# Redesigning a minibinder for a Campylobacter OmpR/PhoB-type protein

The target was an OmpR/PhoB-type domain-containing protein from Campylobacter.

Target sequence: MPQSHIISALTAKHSQLQGQITHQKELIKMLTNELETIGKTILIFEPKFKLNEIKSKSVRAILYFKRGELTREILECLKNKPSTIDEISDYLFANSTADSHFIAKFRQNIHCTLNKLKQRNIIKQDQHTYEII

Its site was mostly helical, combining a hydrophobic strip with polar patches and an adjoining loop. The starting binder had 75 residues in two helices.

Starting sequence: SSKAIKKAMKMIRKMIKKFEKIIKELERMIEELMNEGDDERSEEQIFELEELLAKAEFILRILKHALKYLDKMSS

Backbone model:
């Protein structure tokens, strides 16, 4: 297949995905505005009701690692020793205030990043243990 | 009144279903990008999707809490 057709196909795919991302973003914004309206309506009947006092501590931990920062931290962990996903998680969250629910959920992000690093031949996997090549 | 609270609860349940669908779609897109490659554009899109996913999950928790609160008020 000519290289120009491959590049065009990849560009078209990323453009289509960006359209889908934008659509989801607009939908979330629209629903959030609707929720705000519902909240104002509830306040008429229950003046002590406040949406802004409902909190989820797990959201803050998700914003803690951008993808480039996560990759750097994982590689830094693996420079010290070959590690399992659980050992990497312990390293990443050693000084974090994230709750156990978020840490357990974040494990998937670690696994996905490890798989990409493995595909790039930057790390290798021996059963449950990952190490730098 | 009680009728208005029940109407608000119905709308919140409808919004919960919509956010669950959004989360599923965001997760599907992230998985698709992770399976296809490791180019810079894919990483940028995954990052954007993960930010949206975090926001959607936070709002879903708010909706579930609000529903529980209103259900308590209506009883």
């Amino acid at each position: 297949m000519p290289q120009s057709h491959i590049i065009s196909a990849l560009t078209a795919k990323h453009s289509q995905l960006q359209g889908q991302i934008t659509h989801q973003k607009e939908l979330i914004k629209m629903l959030t505005n609707e929720l705000e309206t519902i909240g104002k309506t509830i306040l008429i009947f229950e003046p002590k009701f406040k949406l802004n006092e409902i909190k989820s501590k797990s959201v803050r931990a998700i914003l803690y690692f951008k993808r480039g920062e996560l990759t750097r931290e994982i590689l830094e962990c693996l420079k010290n020793k070959p590690s399992t996903i659980d050992e990497i998680s312990d390293y990443l969250f050693a000084n974090s205030t994230a709750d156990s629910h978020f840490i357990a959920k974040f494990r998937q992000n670690i696994h996905c990043t490890l798989n990409k690093l493995k595909q790039r031949n930057i790390i290798k996997q021996d059963q449950h243990t990952y190490e730098i090549i | 009144s009680s009728k208005a609270i029940k109407k608000a609860m119905k709308m919140i349940r409808k919004m919960i279903k919509k956010f669950e669908k959004i989360i599923k779609e965001l997760e599907r897109m992230i998985e698709e990008l992770m399976n296809e490659g490791d180019d810079e554009r894919s990483e940028e899109q995954i990052f954007e999707l993960e930010e949206l996913l975090a926001k959607a999950e936070f709002i879903l928790r708010i909706l579930k809490h609000a529903l529980k609160y209103l259900d308590k008020m209506s009883s």

The strip included target L17, I21, I28, L31, L35, I38 and I42. Target K13, H14, Q18 and K25 supplied polar groups toward one end, while F49 and I54 lay in the loop.

All structures were computed, and each outcome reflects a predicted interface score rather than a measured affinity. Every candidate was made from the working design, the best one so far, and compared with it.

## Candidate 1: I12V, F19Q, L52I

Replacing I with V at position 12, F with Q at 19 and L with I at 52 was predicted to weaken binding greatly. The original residues had covered target I38, I28, L31 and K25, but the candidate could not be placed reliably. Shortening one hydrophobic side chain, making another polar and reshaping a third may have spoiled that fit.

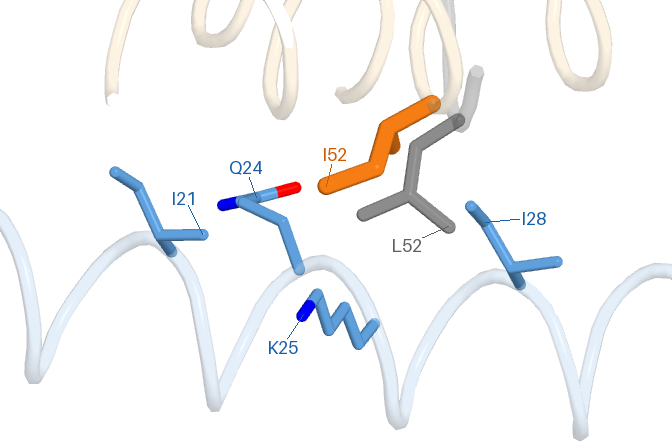
The L to I replacement at 52 is shown with target I21, K25 and I28, with the old side chain gray, the new one orange and target residues blue. Here and below, any dashes link polar atoms that lie close in one sampled model; a bond that most other predictions lack is treated as absent in the text.

## Candidate 2: I22W, E25N, M29I

I to W at position 22, E to N at 25 and M to I at 29 gave a far inferior candidate by the score. These first-helix positions had lain along target L17, Q20, Q24, L27 and I28. No dependable bound arrangement emerged, possibly because tryptophan was too bulky beside target L27 and I28.

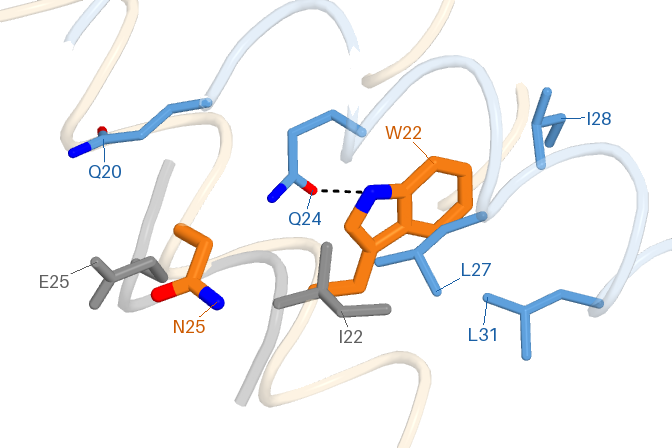
I to W at 22 and E to N at 25 appear with target Q24, L27 and I28.

## Candidate 3: I12A, K18V, A66K

With I to A at position 12, K to V at 18 and A to K at 66, predicted binding was sharply reduced. The old side chains had met target I38, L31 and F49, respectively; the new placement was uncertain. Alanine probably left target I38 poorly covered, while lysine brought length and charge where a methyl group had sufficed.

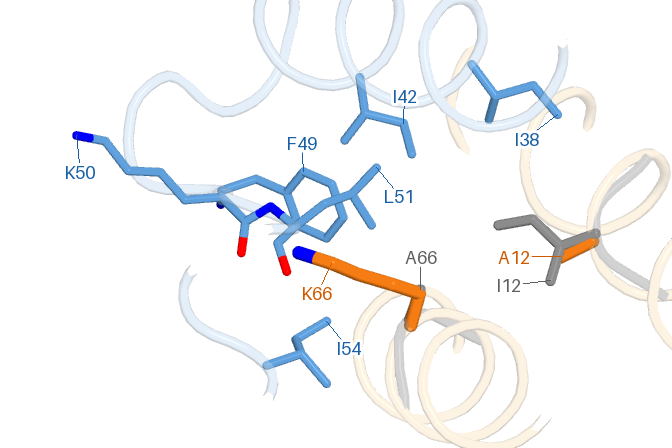
A to K at 66 and I to A at 12 are overlaid on the earlier pose with target I38, I42 and F49.

## Candidate 4: K55Y, H65F, L70I

K to Y at position 55, H to F at 65 and L to I at 70 were together predicted to diminish binding. Binder Y55 still met target I28 and added a hydrogen bond to T32, and binder I70 remained against target I42. Binder F65, however, lost histidine's contact with target I54, which may have helped offset the gain.

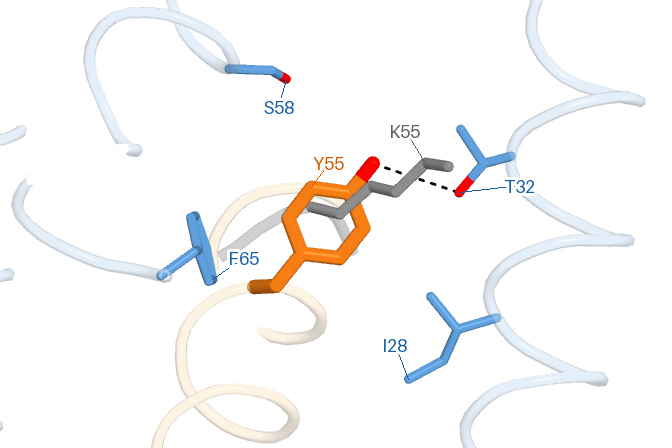
K to Y at 55 is shown with target I28 and T32.

## Candidate 5: M11F, L52V, L70G

The combination of M to F at position 11, L to V at 52 and L to G at 70 was predicted to be damaging. In a shifted pose, binder F11 reached target E34 and L35 as well as I38. However, V52 no longer reached target I28, and G70 gave up target I42. Glycine also tends to destabilize helices.

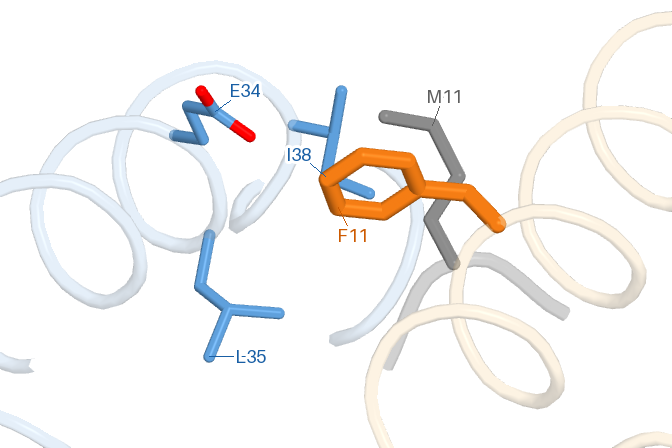
M to F at 11 appears with target E34, L35 and I38.

## Candidate 6: M15I, E25N, E36M

M to I at position 15, E to N at 25 and E to M at 36 were predicted to strengthen binding, and this became the working design. Binder I15 preserved contact with target L31, E34 and L35, as did N25 with target Q24. Binder M36 surrendered a salt bridge to target K13 and only grazed L10 and H14.

The binder shifted, bringing its E40 against target L10 and into a backbone hydrogen bond with H14. The new seating, or isoleucine's lower flexibility, may have helped, but no replacement was tested alone.

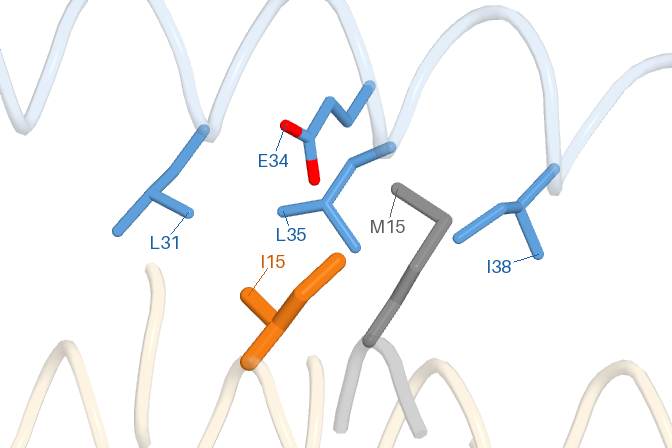
M to I at 15 is shown with target L31, E34 and L35.

## Candidate 7: E51Q, E57D, L70W

E to Q at position 51, E to D at 57 and L to W at 70 left predicted binding essentially unchanged and were not kept. Positions 51 and 57 had little contact before or after. Binder W70 traded target I42 and F49 for E46, while binder M9 picked up target I42, perhaps compensating.

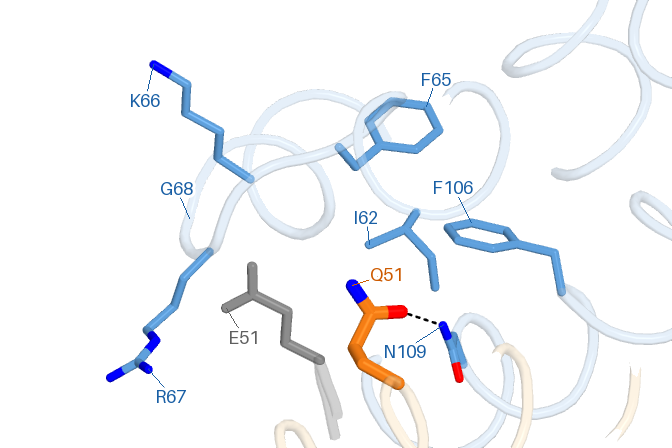
E to Q at 51 appears with target I62, F65, K66 and R67.

## Candidate 8: K18M, E31L, E32R

Predicted binding fell steeply with K to M at position 18, E to L at 31 and E to R at 32. Binder M18 stayed on target L31, and position 31 still lacked a steady partner. Reversing the charge at 32 removed the salt bridge to target K13 and plausibly introduced repulsion. The binder also moved, losing the hydrogen bond from its R28 to target Q20.

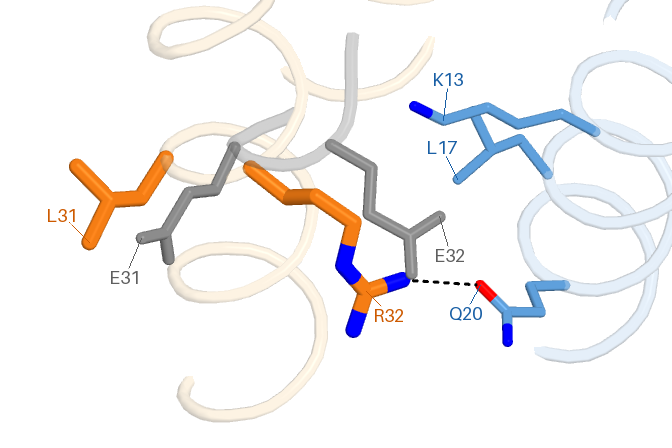
E to R at 32 and E to L at 31 are shown with target K13, L17 and Q20.

## Candidate 9: M29L, L49M, L70F

M to L at position 29, L to M at 49 and L to F at 70 were jointly inferior by the score. Binder L29 exchanged target L17 for I21, M49 retained target I21, and F70 added target E46. Elsewhere, hydrogen bonds from binder Q45 to the target H14 backbone and from E48 to target Q18 disappeared, suggesting that conservative replacements had disturbed their polar neighbors.

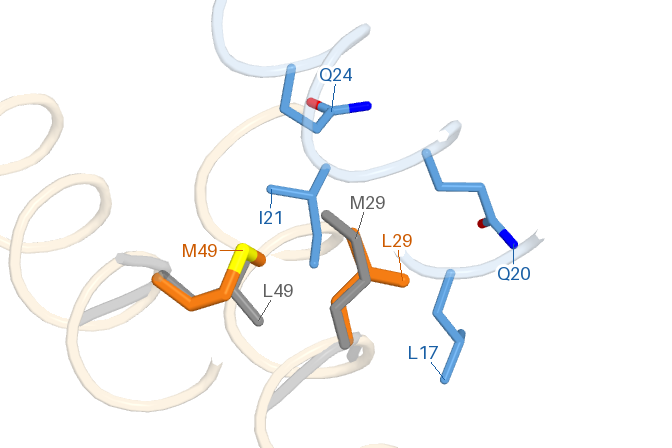
M to L at 29 and L to M at 49 appear with target L17, Q20 and I21, the old binder overlaid on the new pose.

## Candidate 10: A8P, E48A, A66K

A to P at position 8, E to A at 48 and A to K at 66 were predicted to be severely damaging. No trustworthy pose remained. The two alanines had fitted against target I42 and F49, and binder E48 had engaged target Q18, I21 and K25. A helix-breaking proline, a deleted salt bridge and a crowded lysine were all plausible causes.

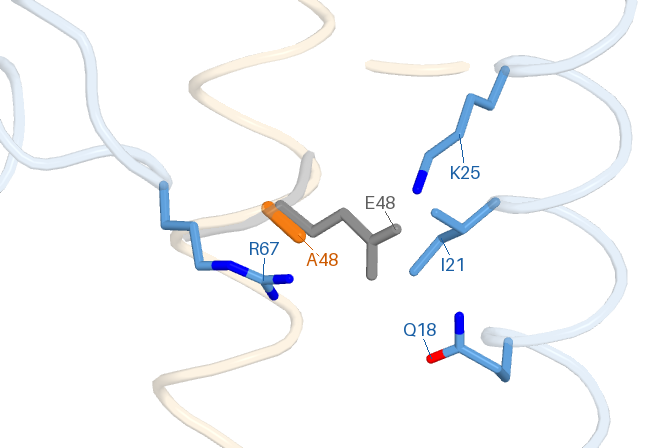
E to A at 48 is overlaid on the earlier pose with target Q18, I21 and K25.

## Candidate 11: K18V, E43R, E57I

K to V at position 18, E to R at 43 and E to I at 57 were predicted to be tolerated, without displacing the working design. As the pose shifted, binder V18 kept target L31 and added L27, while positions 43 and 57 remained without steady partners. This suggested that candidate 3 had suffered mainly from its replacements at 12 or 66.

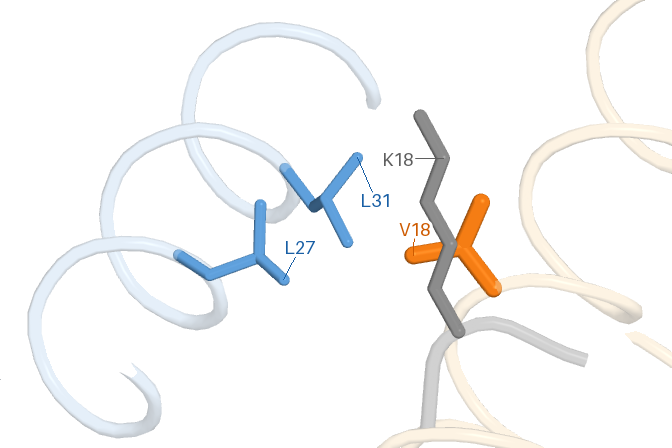
K to V at 18 is shown with target L27 and L31.

## Candidate 12: I12T, R28S, S42H

With I to T at position 12, R to S at 28 and S to H at 42, predicted binding was greatly reduced. Binder T12 and H42 still met target I38 and H14, respectively, but S28 lost the hydrogen bond to target Q20. A shift also separated binder A8 from target I42 and I15 from target L35. Threonine's hydroxyl may have suited this hydrophobic stretch poorly.

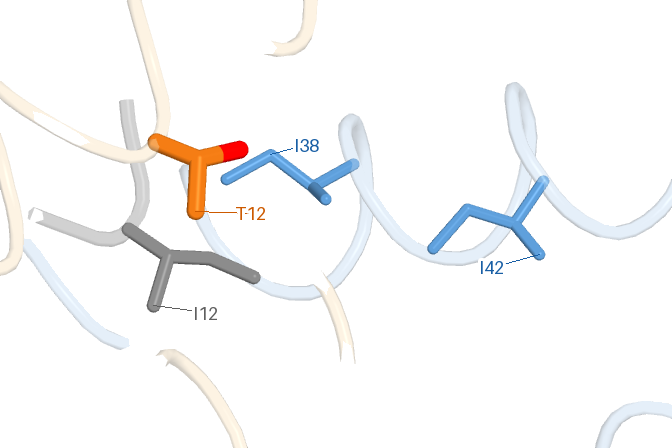
I to T at 12 appears with target I38 and I42.

## Candidate 13: L52F, K55S, F58L

L to F at position 52, K to S at 55 and F to L at 58 were predicted to diminish binding drastically. Binder L52 and K55 had both rested on target I28, and F58 on target K57 and S58. The new complex was too uncertain to interpret, although adding bulk at 52 while removing it at 55 could have disrupted their shared packing.

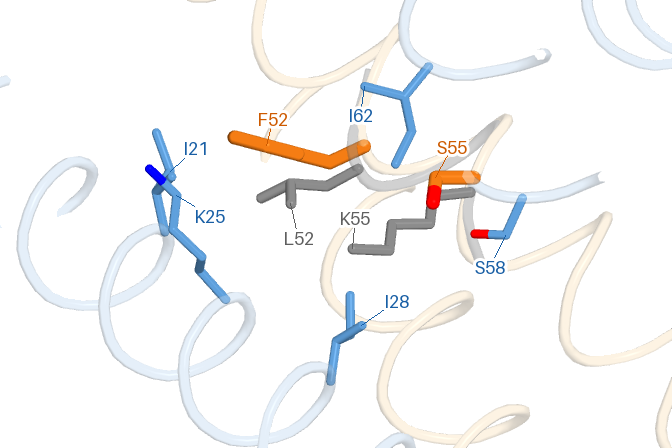
L to F at 52 and K to S at 55 are overlaid on the earlier pose with target K25, I28 and I62.

## Candidate 14: I12V, R28Q, E48K

By the score, I to V at position 12, R to Q at 28 and E to K at 48 made a much inferior design. Binder V12 only brushed target I38, and Q28 lost the bond to target Q20. Binder K48 forfeited the hydrogen bond to target Q18 and the salt bridge to K25, which it would be expected to repel.

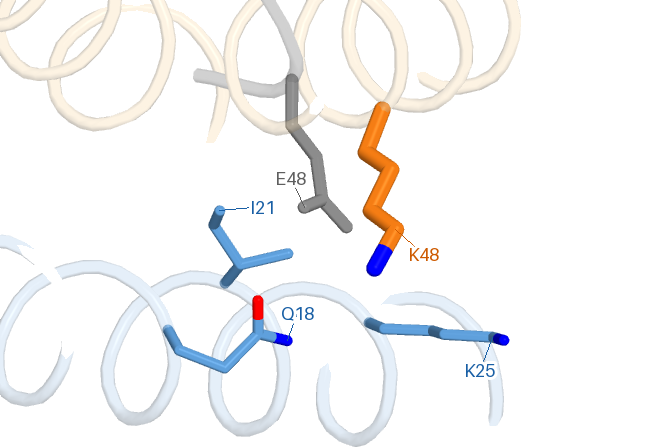
E to K at 48 is shown with target Q18, I21 and K25.

## Candidate 15: E40P, F47M, E57Q

Predicted binding was about the same after E to P at position 40, F to M at 47 and E to Q at 57, so the working design stood. Binder P40 released target L10 and H14, M47 released target R67, and Q57 scarcely reached target K105. New contacts from binder M36 and R41 to target H14 may have balanced the losses.

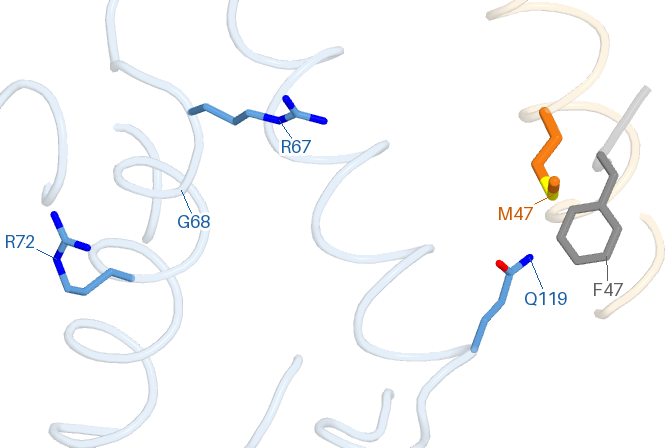
F to M at 47 appears with target R67, G68 and R72.

## Candidate 16: R41I, F58L, I62Q

R to I at position 41, F to L at 58 and I to Q at 62 were predicted to boost binding, and all entered the working design. Binder I41 settled against target H14, which arginine had only skimmed. With a shift in pose, binder M36 and D39 also engaged that histidine.

Binder L58 moved from target K57 and S58 to I54. Binder Q62 exchanged packing on target I54 for a hydrogen bond to its backbone and contact with target N52. Loops often expose backbone groups, so the pair may have satisfied both polar and hydrophobic parts of this one. Because candidate 13 also contained L58, leucine alone was no guarantee of improvement.

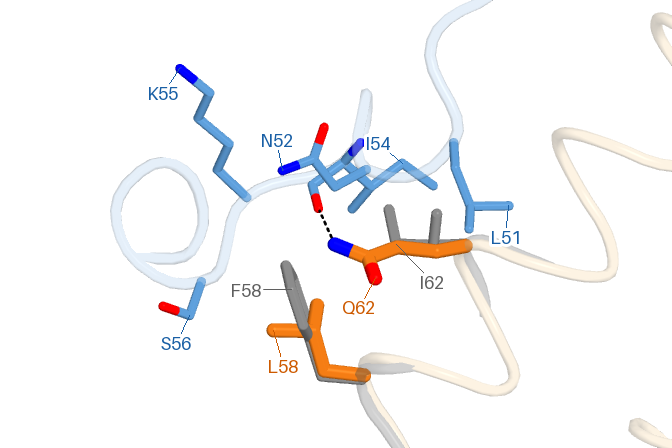
F to L at 58 and I to Q at 62 appear with target N52 and I54, the old binder overlaid on the new pose.

## Candidate 17: I15L, F19W, E48D

I to L at position 15, F to W at 19 and E to D at 48 were predicted to weaken binding severely. Binder L15 moved from target L31 and L35 to E34 and I38, while W19 retained target I28 and L31. Binder D48 kept the negative charge but lost the salt bridge to target K25 and contact with I21, suggesting that reach mattered too.

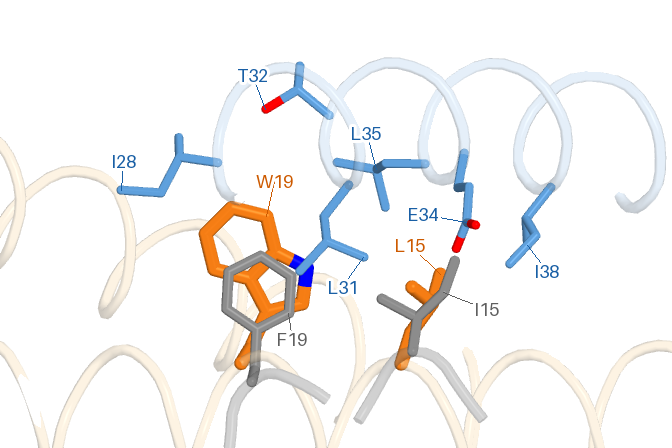
I to L at 15 and F to W at 19 are shown with target I28, L31, E34, L35 and I38.

## The final design

Candidate 16 was the best overall and far superior to the start by the score. It carried M to I at position 15, E to N at 25, E to M at 36, R to I at 41, F to L at 58 and I to Q at 62.

Final sequence: SSKAIKKAMKMIRKIIKKFEKIIKNLERMIEELMNMGDDEISEEQIFELEELLAKAELILRQLKHALKYLDKMSS

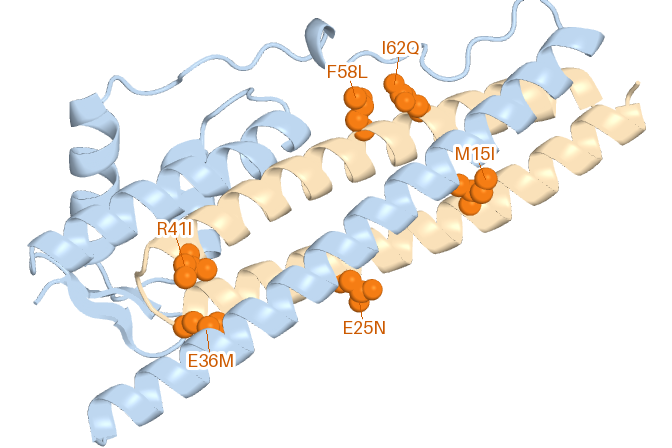
The final complex shows the target in pale blue and the binder in pale orange, with side chains changed from the start as orange spheres.

## What this target wants from a binder

Because replacements came in groups, individual preferences remained inferences. The predictions favored close hydrophobic coverage: binder I12 on target I38, I15 on target L31 and L35, F19, I22 and L52 around target I28, and M29 on target L17. Small alanines at 8 and 66 fitted target I42 and F49.

They also favored glutamates at 32 and 48 opposite target K13 and K25, with binder Q45 hydrogen bonding to target H14 and Q18. Hydrophobic side chains at 36 and 41 suited target H14, while leucine at 58 and glutamine at 62 suited the loop around target I54.

The predictions disfavored smaller or polar residues at 12, proline at 8, lysine at 66, arginine at 32 and every tested replacement at 19, 22, 28, 29, 48 and 52. Peripheral positions such as 43, 47, 51 and 57 accepted change, but without predicted gain.